Side-chain swaps in a nanobody against an ArsR/SmtB family regulator

Our target is an ArsR/SmtB family metalloregulator, a transcription factor from Bacteroidota, or possibly one domain of it. The site is mostly helical and mixes hydrophobic side chains with lysines and aspartates.

Here is the target: MAKKSSGNLAEGRKILRALNHKLRLKLIKYIDKNKGTFVKKMYKDLKLEQSVTSQHLRILREAGIVTTQREGKNIRYFIDYDRVKFIIKRVDDFLD

And here is our starting nanobody: QVQLVESGGGSVQAGGSLRLSCAASGQISRGLTIGWFRQAPGKEREGVAALYRFVGNTYYADSVKGRFTVSLDNAKNTVYLQMNSLKPEDTALYYCAAVNSFGIDAFDPRAYDYWGQGTQVTVSA

Structure prediction before any mutation:
């Protein structure tokens, strides 16, 4: 029987910490609503400072919640729905 | 296994309001999506509104934007569809549907695993 490694638990805690912030949830909602978007559009529309927005997006990206694609000079941010779905499923099963 | 029970349907005159309820029970995921669909006689079932529980985002068909509002009562696991400024064209059998996932095409009925029995809404001229 395969045993869950401590790496899986640590990754799960990292993701949960990344989601435990109101501004990061606001960014996730915005990216989802727009089906992918650019940093400038995010901070302009949400009335946030550029540096704050970039810092929080980095946290989301490092947790694997968002991914990026280069489009010319710009970088478009997307929700990684498969990763988030998988983690929610694991959280639902574990905390049941 | 998710069970859905709709209520709140009825008859109103054009310009009136109704609030539909969809009570969800069973194995409810934190990632649950609830969608409202409707089907008028002789027409195909169409998506009306949806709510992604996880992020709280809501979505509306163009024909109902500004008139319908979907909301969630987490404590009761109940999703509401507030329908204002009703028109005869809104007459239909309304269904709630659910799937334990989000990021799906909210208006594609094939994306939903669980369905209610439907509640009739009739809007007279």
């Amino acid at each position: 029987m395969a045993k869950k490694s401590s790496g899986n638990l640590a990754e799960g805690r990292k993701i949960l910490r990344a989601l435990n912030h109101k501004l990061r949830l606001k960014l996730i909602k915005y990216i989802d609503k727009n089906k992918g978007t650019f940093v400038k559009k995010m901070y302009k529309d949400l009335k946030l400072e550029q540096s704050v927005t970039s810092q929080h997006l980095r946290i989301l990206r490092e947790a694997g919640i968002v991914t990026t694609q280069r489009e010319g000079k710009n970088i478009r941010y997307f929700i990684d729905y498969d990763r988030v779905k998988f983690i929610i499923k694991r959280v639902d099963d574990f905390l049941d | 296994q998710v069970q859905l029970v709709e209520s709140g349907g009825g008859s109103v005159q054009a310009g009136g309001s109704l609030r539909l309820s969809c009570a969800a029970s069973g194995q409810i995921s934190r990632g649950l999506t609830i969608g409202w669909f409707r089907q008028a006689p002789g027409k195909e079932r169409e998506g009306v509104a949806a709510l992604y529980r996880f992020v709280g985002n809501t979505y509306y068909a163009d024909s109902v934007k500004g008139r319908f509002t979907v909301s969630l009562d987490n404590a009761k696991n109940t999703v509401y569809l507030q329908m204002n400024s009703l028109k005869p064209e809104d007459t239909a059998l309304y269904y709630c549907a659910a799937v334990n996932s989000f990021g799906i095409d909210a208006f594609d009925p094939r994306a939903y695993d669980y369905w209610g029995q439907g509640t009739q809404v009739t809007v007279s001229a």

Everything I say about binding is inferred from predicted structures, and nothing is measured. Residues are numbered sequentially along each chain, without an antibody scheme.

At the start, the binder's CDR1 meets target Asp92 through Ser29 and Arg30. In CDR2, Phe54 lies against a hydrophobic patch, while its neighbours reach target Lys29, Asp32 and Lys33. CDR3 rests on the helix carrying target Tyr81. A script makes each mutant from the best design so far, which I call the incumbent.

Mutant 1. We begin with p.Phe102Val on the binder, and predicted binding goes up. In CDR3, the phenylalanine lies against target Tyr81, Val84 and Ile88; valine trades Val84 for Lys85. Binder Tyr52 shifts its packing from target Asp32 to Tyr81, and binder Val55 reaches target Leu25, though CDR2 loses hydrogen bonds. Perhaps the smaller side chain lets the loops settle better. This becomes the incumbent.

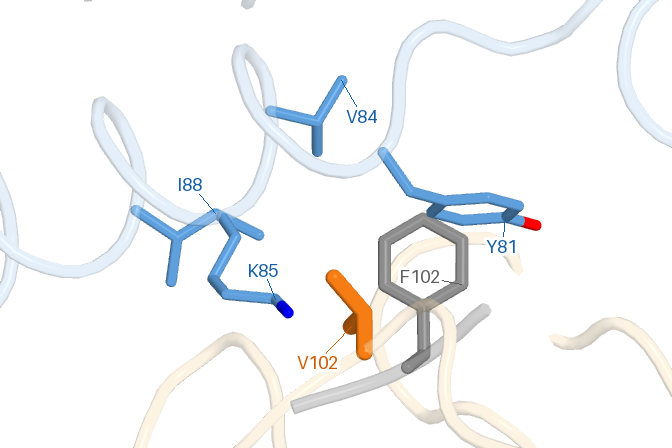
Here is p.Phe102Val, with the old side chain in gray, the new one in orange, and target Tyr81, Val84, Lys85 and Ile88 in blue. Dashes in these pictures mark polar contacts in a single prediction; a bond that most other predictions lack is treated as absent in the text.

Mutant 2. After p.Phe54Leu, modelled binding deteriorates sharply. The CDR2 ring sits against target Leu19, Val84 and Ile88, and with leucine the binder has no reliable placement. Leucine is hydrophobic too, so I infer that size and shape matter here. We keep phenylalanine.

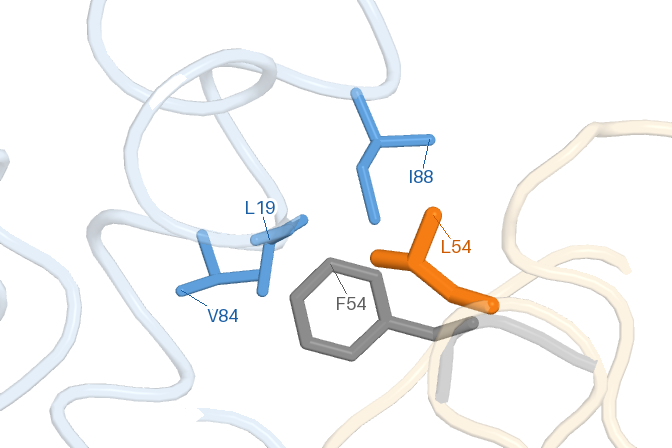
We see p.Phe54Leu laid onto the earlier pose, beside target Leu19, Val84 and Ile88.

Mutant 3. With p.Ser29Thr and p.Phe54Tyr, the predicted association seems to weaken greatly. Binder Ser29 hydrogen-bonds to target Asp92, but the mutant's pose is too uncertain to give new contacts. Tyrosine may push a hydroxyl into the hydrophobic patch, or threonine's methyl may disturb CDR1. We cannot separate them, and neither stays.

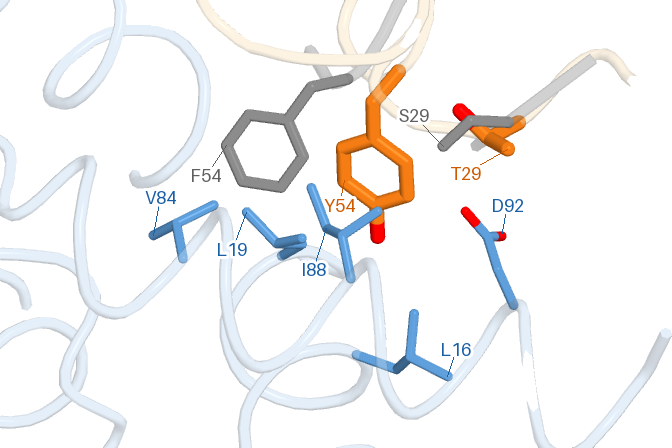
Both p.Ser29Thr and p.Phe54Tyr are overlaid on the earlier pose, with target Leu16, Leu19, Val84, Ile88 and Asp92.

Mutant 4. The variant with p.Arg30Pro and p.Gly103Val loses much of its predicted affinity. Binder Arg30 holds target Asp92 by a salt bridge and a backbone hydrogen bond, and leans on Leu95; binder Gly103 only grazes target Tyr81. No dependable complex emerges. Proline lacks both the charge and the backbone NH, a plausible cause, although valine could also strain CDR3. The incumbent stands.

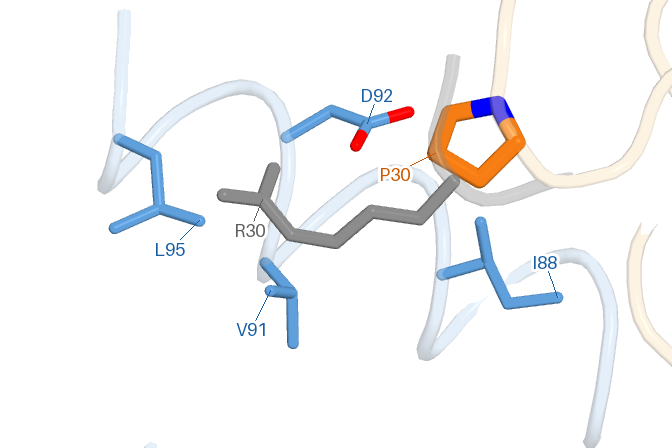
This is p.Arg30Pro beside target Ile88, Val91, Asp92 and Leu95.

Mutant 5. In silico, affinity with p.Tyr59His and p.Ser101Gln is on par with the incumbent's. In CDR2, histidine keeps tyrosine's hydrogen bond to target Asp32 but loses the packing. In CDR3, glutamine rests against target Lys85, which serine only brushes. These effects may cancel, or both may be small. Neither swap is adopted.

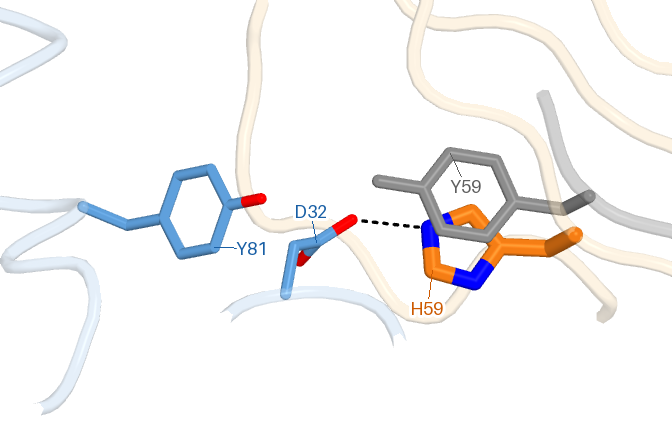
The view shows p.Tyr59His with target Asp32 and Tyr81.

Mutant 6. Together, p.Tyr52Trp and p.Ser101Gly are predicted to be highly beneficial for binding. Binder Tyr52 contacts target Tyr81, whereas tryptophan spans Asp32, Tyr81 and Val84. Glycine, like serine, hardly meets target Lys85. Binder Asn57 gains hydrogen bonds to target Lys29, while binder Val55 leaves target Leu25. The broader ring is a tempting explanation, but glycine's flexibility could contribute. Both enter the incumbent.

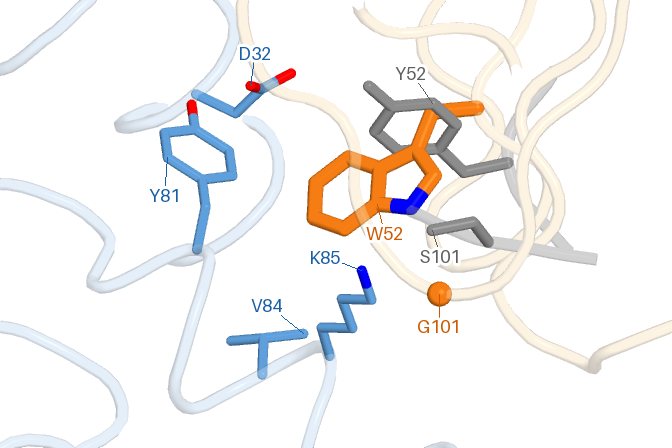
Here are p.Tyr52Trp and p.Ser101Gly, with target Asp32, Tyr81, Val84 and Lys85.

Mutant 7. Now p.Phe54Ile on the binder: computed binding is far down. The ring's contacts with target Leu19, Val84 and Ile88 give way to an uncertain pose. Like leucine, a branched aliphatic side chain apparently cannot stand in for that broad, flat surface, so phenylalanine stays.

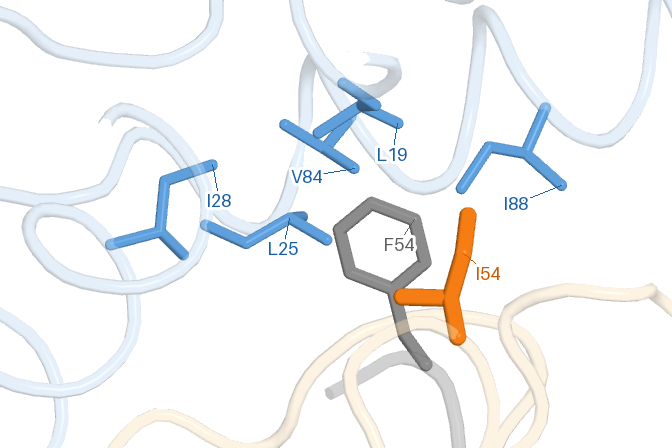
Around p.Phe54Ile we see target Leu19, Leu25, Ile28, Val84 and Ile88.

Mutant 8. Predicted binding after p.Ser29Thr and p.Val55Thr deteriorates markedly. Binder Thr55 keeps valine's contacts with target Lys29 and adds a hydrogen bond to Asp32. But binder Thr29 loses serine's hydrogen bond to target Asp92, and binder Arg30 and Phe54 slip off target Leu95 and Leu19, respectively. So a new hydrogen bond can come with losses across the interface. Either swap could be responsible, and both are dropped.

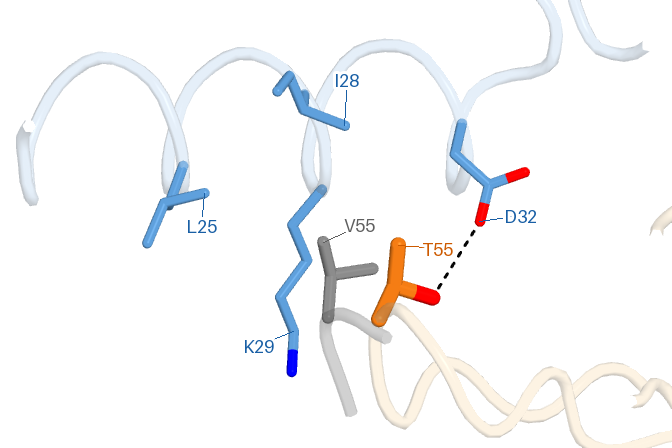
This shows p.Val55Thr with target Leu25, Ile28, Lys29 and Asp32.

Mutant 9. With p.Thr58Trp and p.Gly101Leu, the modelled association seems far weaker. Tryptophan keeps threonine's backbone hydrogen bond to target Lys33, and leucine makes fuller contact with target Lys85 than glycine does. However, binder Asn57 loses a hydrogen bond to target Lys29, and binder Tyr59 its packing against target Asp32. One of these larger side chains may nudge CDR2 out of place. We keep neither.

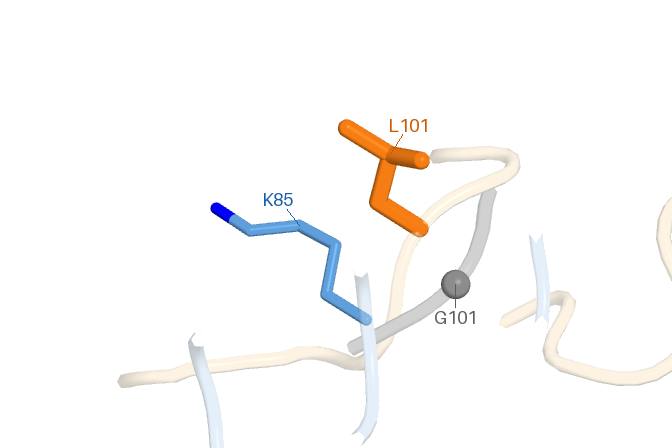
Here p.Gly101Leu appears beside target Lys85.

Mutant 10. The variant with p.Thr58Ser and p.Gly103His roughly keeps its predicted affinity. Serine preserves the bond to target Lys33, as we might expect of a backbone contact. Histidine finds no lasting partner where glycine skims target Tyr81. Little changes at the interface, and the incumbent remains.

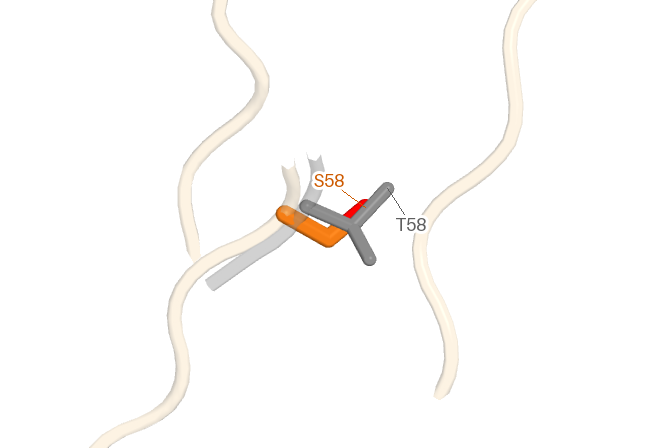
This is p.Thr58Ser, with no target residue near enough to draw.

Mutant 11. In silico, the affinity of p.Val55Pro declines steeply. Binder Val55 lies against target Lys29 and hydrogen-bonds to it through the backbone; with proline, the binder cannot be placed convincingly. Proline's ring restricts the backbone and may distort this part of CDR2. Valine stays.

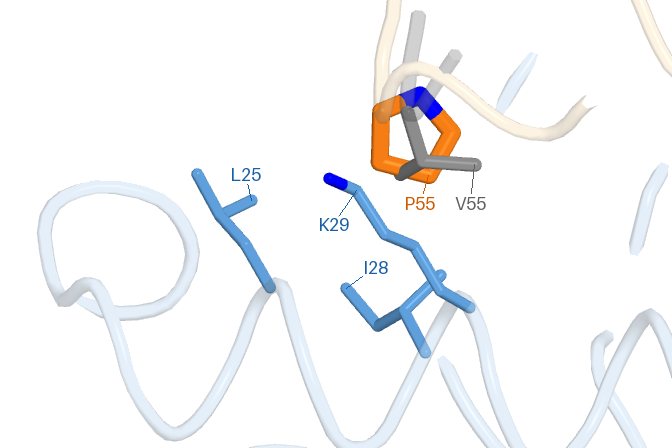
We see p.Val55Pro with target Leu25, Ile28 and Lys29.

Mutant 12. The pair p.Phe54Gln and p.Gly56Thr is expected to be very detrimental to binding. Glutamine puts a polar amide where the ring meets target Leu19, Val84 and Ile88. Threonine replaces a CDR2 glycine that scarcely touches target Lys29 but may help the loop turn. With no trustworthy pose, either explanation remains possible, and both swaps are discarded.

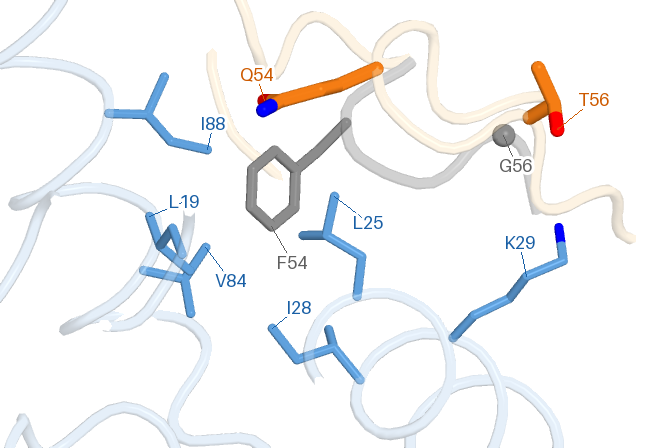
Laid onto the earlier pose, p.Phe54Gln and p.Gly56Thr appear with target Leu19, Leu25, Ile28, Lys29, Val84 and Ile88.

Mutant 13. Take p.Arg53Lys and p.Phe107Leu on the binder: predicted binding is up. These positions, in CDR2 and CDR3, make no persistent contact with the target before or after, so the contacts do not explain the gain. Both swaps join the incumbent.

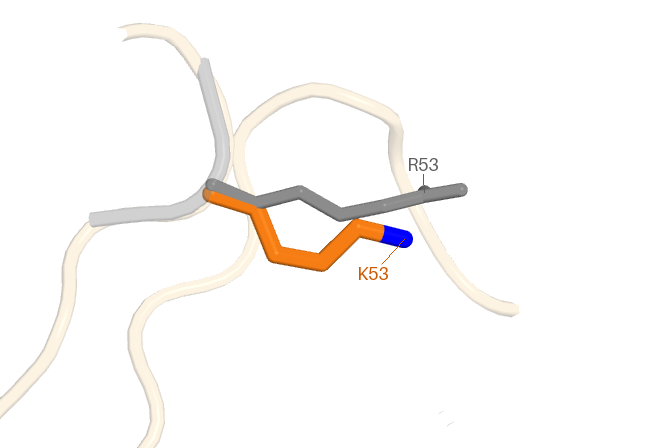
Here is p.Arg53Lys, with no target residue within drawing distance.

Mutant 14. After p.Gly31Glu and p.Asn57Ile, computed binding deteriorates severely. Binder Asn57 hydrogen-bonds to target Lys29 and Asp32, which isoleucine's side chain cannot do. In CDR1, glutamate brings bulk and charge where glycine just brushes target Ile88. Either could explain why no clear pose emerges, and we retain the incumbent.

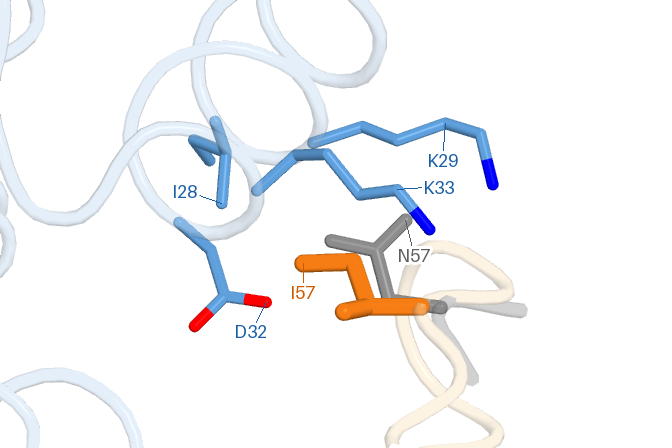
This overlay puts p.Asn57Ile on the earlier pose, by target Ile28, Lys29, Asp32 and Lys33.

Mutant 15. With p.Arg30His and p.Thr58Trp, the predicted association seems much poorer. By now, binder Arg30 forms salt bridges with target Asp92 and Asp96 and rests on Leu95. The shorter, mostly neutral histidine hydrogen-bonds to Asp92 but gives up the rest. Binder position 58 is marginal to the interface before and after. I suspect the lost salt bridges, though Trp58 also appears in mutant 9 and may share the blame. Neither swap is kept.

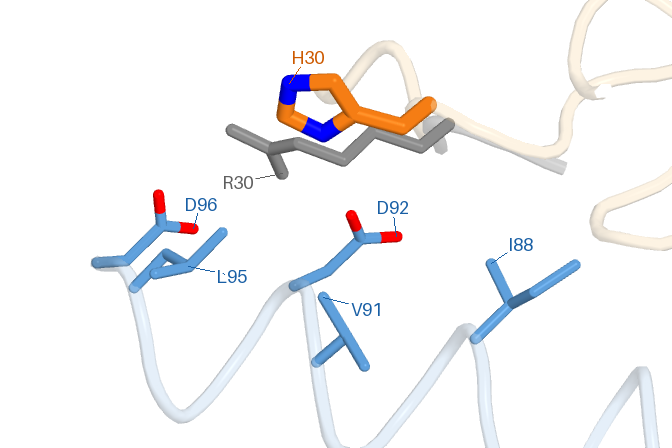
The view shows p.Arg30His with target Ile88, Val91, Asp92, Leu95 and Asp96.

Mutant 16. The variant with p.Phe54Met and p.Asn100Glu loses a great deal of modelled affinity. Methionine keeps the ring's contacts with target Leu19, Ile28 and Val84 but misses Leu25 and Ile88. In CDR3, glutamate meets target Lys85 more fully than asparagine does, yet sits near the like-charged target Asp92. Binder Arg30 loses its hold on target Asp92 and Leu95, although binder Asp113 gains a salt bridge to target Lys85. Thinner packing and repulsion may both contribute. The incumbent stands.

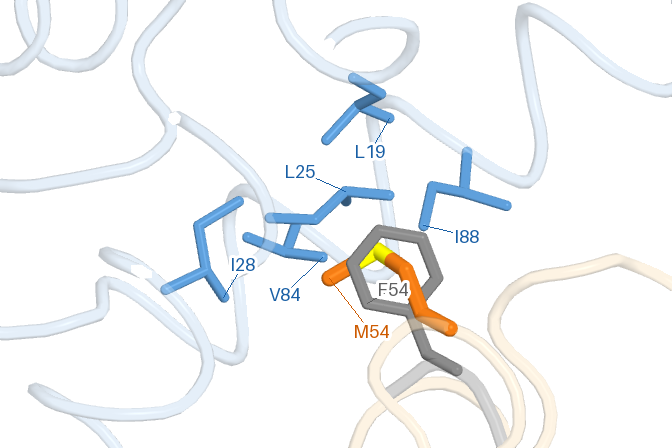
Here p.Phe54Met sits among target Leu19, Leu25, Ile28, Val84 and Ile88.

Our best design is therefore mutant 13, carrying p.Tyr52Trp, p.Arg53Lys, p.Ser101Gly, p.Phe102Val and p.Phe107Leu. Its interface is confidently modelled, and it is predicted to bind far better than the start.

Its sequence is: QVQLVESGGGSVQAGGSLRLSCAASGQISRGLTIGWFRQAPGKEREGVAALWKFVGNTYYADSVKGRFTVSLDNAKNTVYLQMNSLKPEDTALYYCAAVNGVGIDALDPRAYDYWGQGTQVTVSA

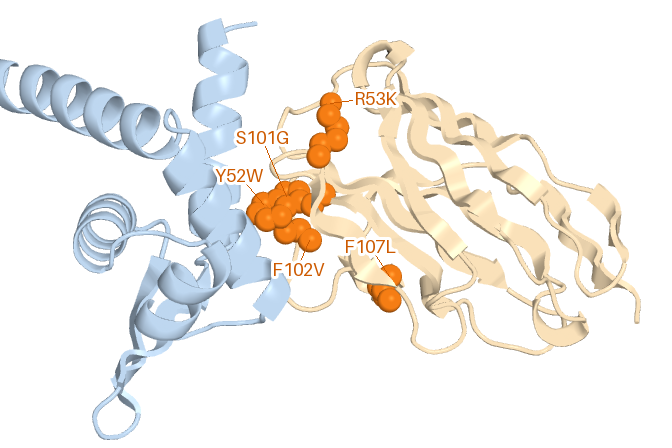
The whole final complex shows the target in pale blue, the binder in pale orange, and side chains that differ from the start as orange spheres.

So what does this target want? The predictions favor phenylalanine at binder position 54, covering target Leu19, Leu25, Ile28, Val84 and Ile88. Beside it, they favor a compact valine at 102 against target Tyr81 and a broad tryptophan at 52, introduced together with glycine at 101. Lys53 and Leu107 in the binder help as a pair, for reasons we cannot see.

Around that core, they favor polar partners: binder Ser29 and a long, positive Arg30 facing target Asp92, and hydrogen-bonding side chains at binder positions 57 and 59 facing target Asp32. Binder Val55 and Asn57 also hold target Lys29.

They argue most directly against leucine or isoleucine at binder position 54 and proline at 55. Less certainly, because those swaps come in pairs, they discourage other replacements of Phe54, giving up Ser29, Arg30 or Asn57, placing tryptophan at 58, and bringing negative charge near target Asp92.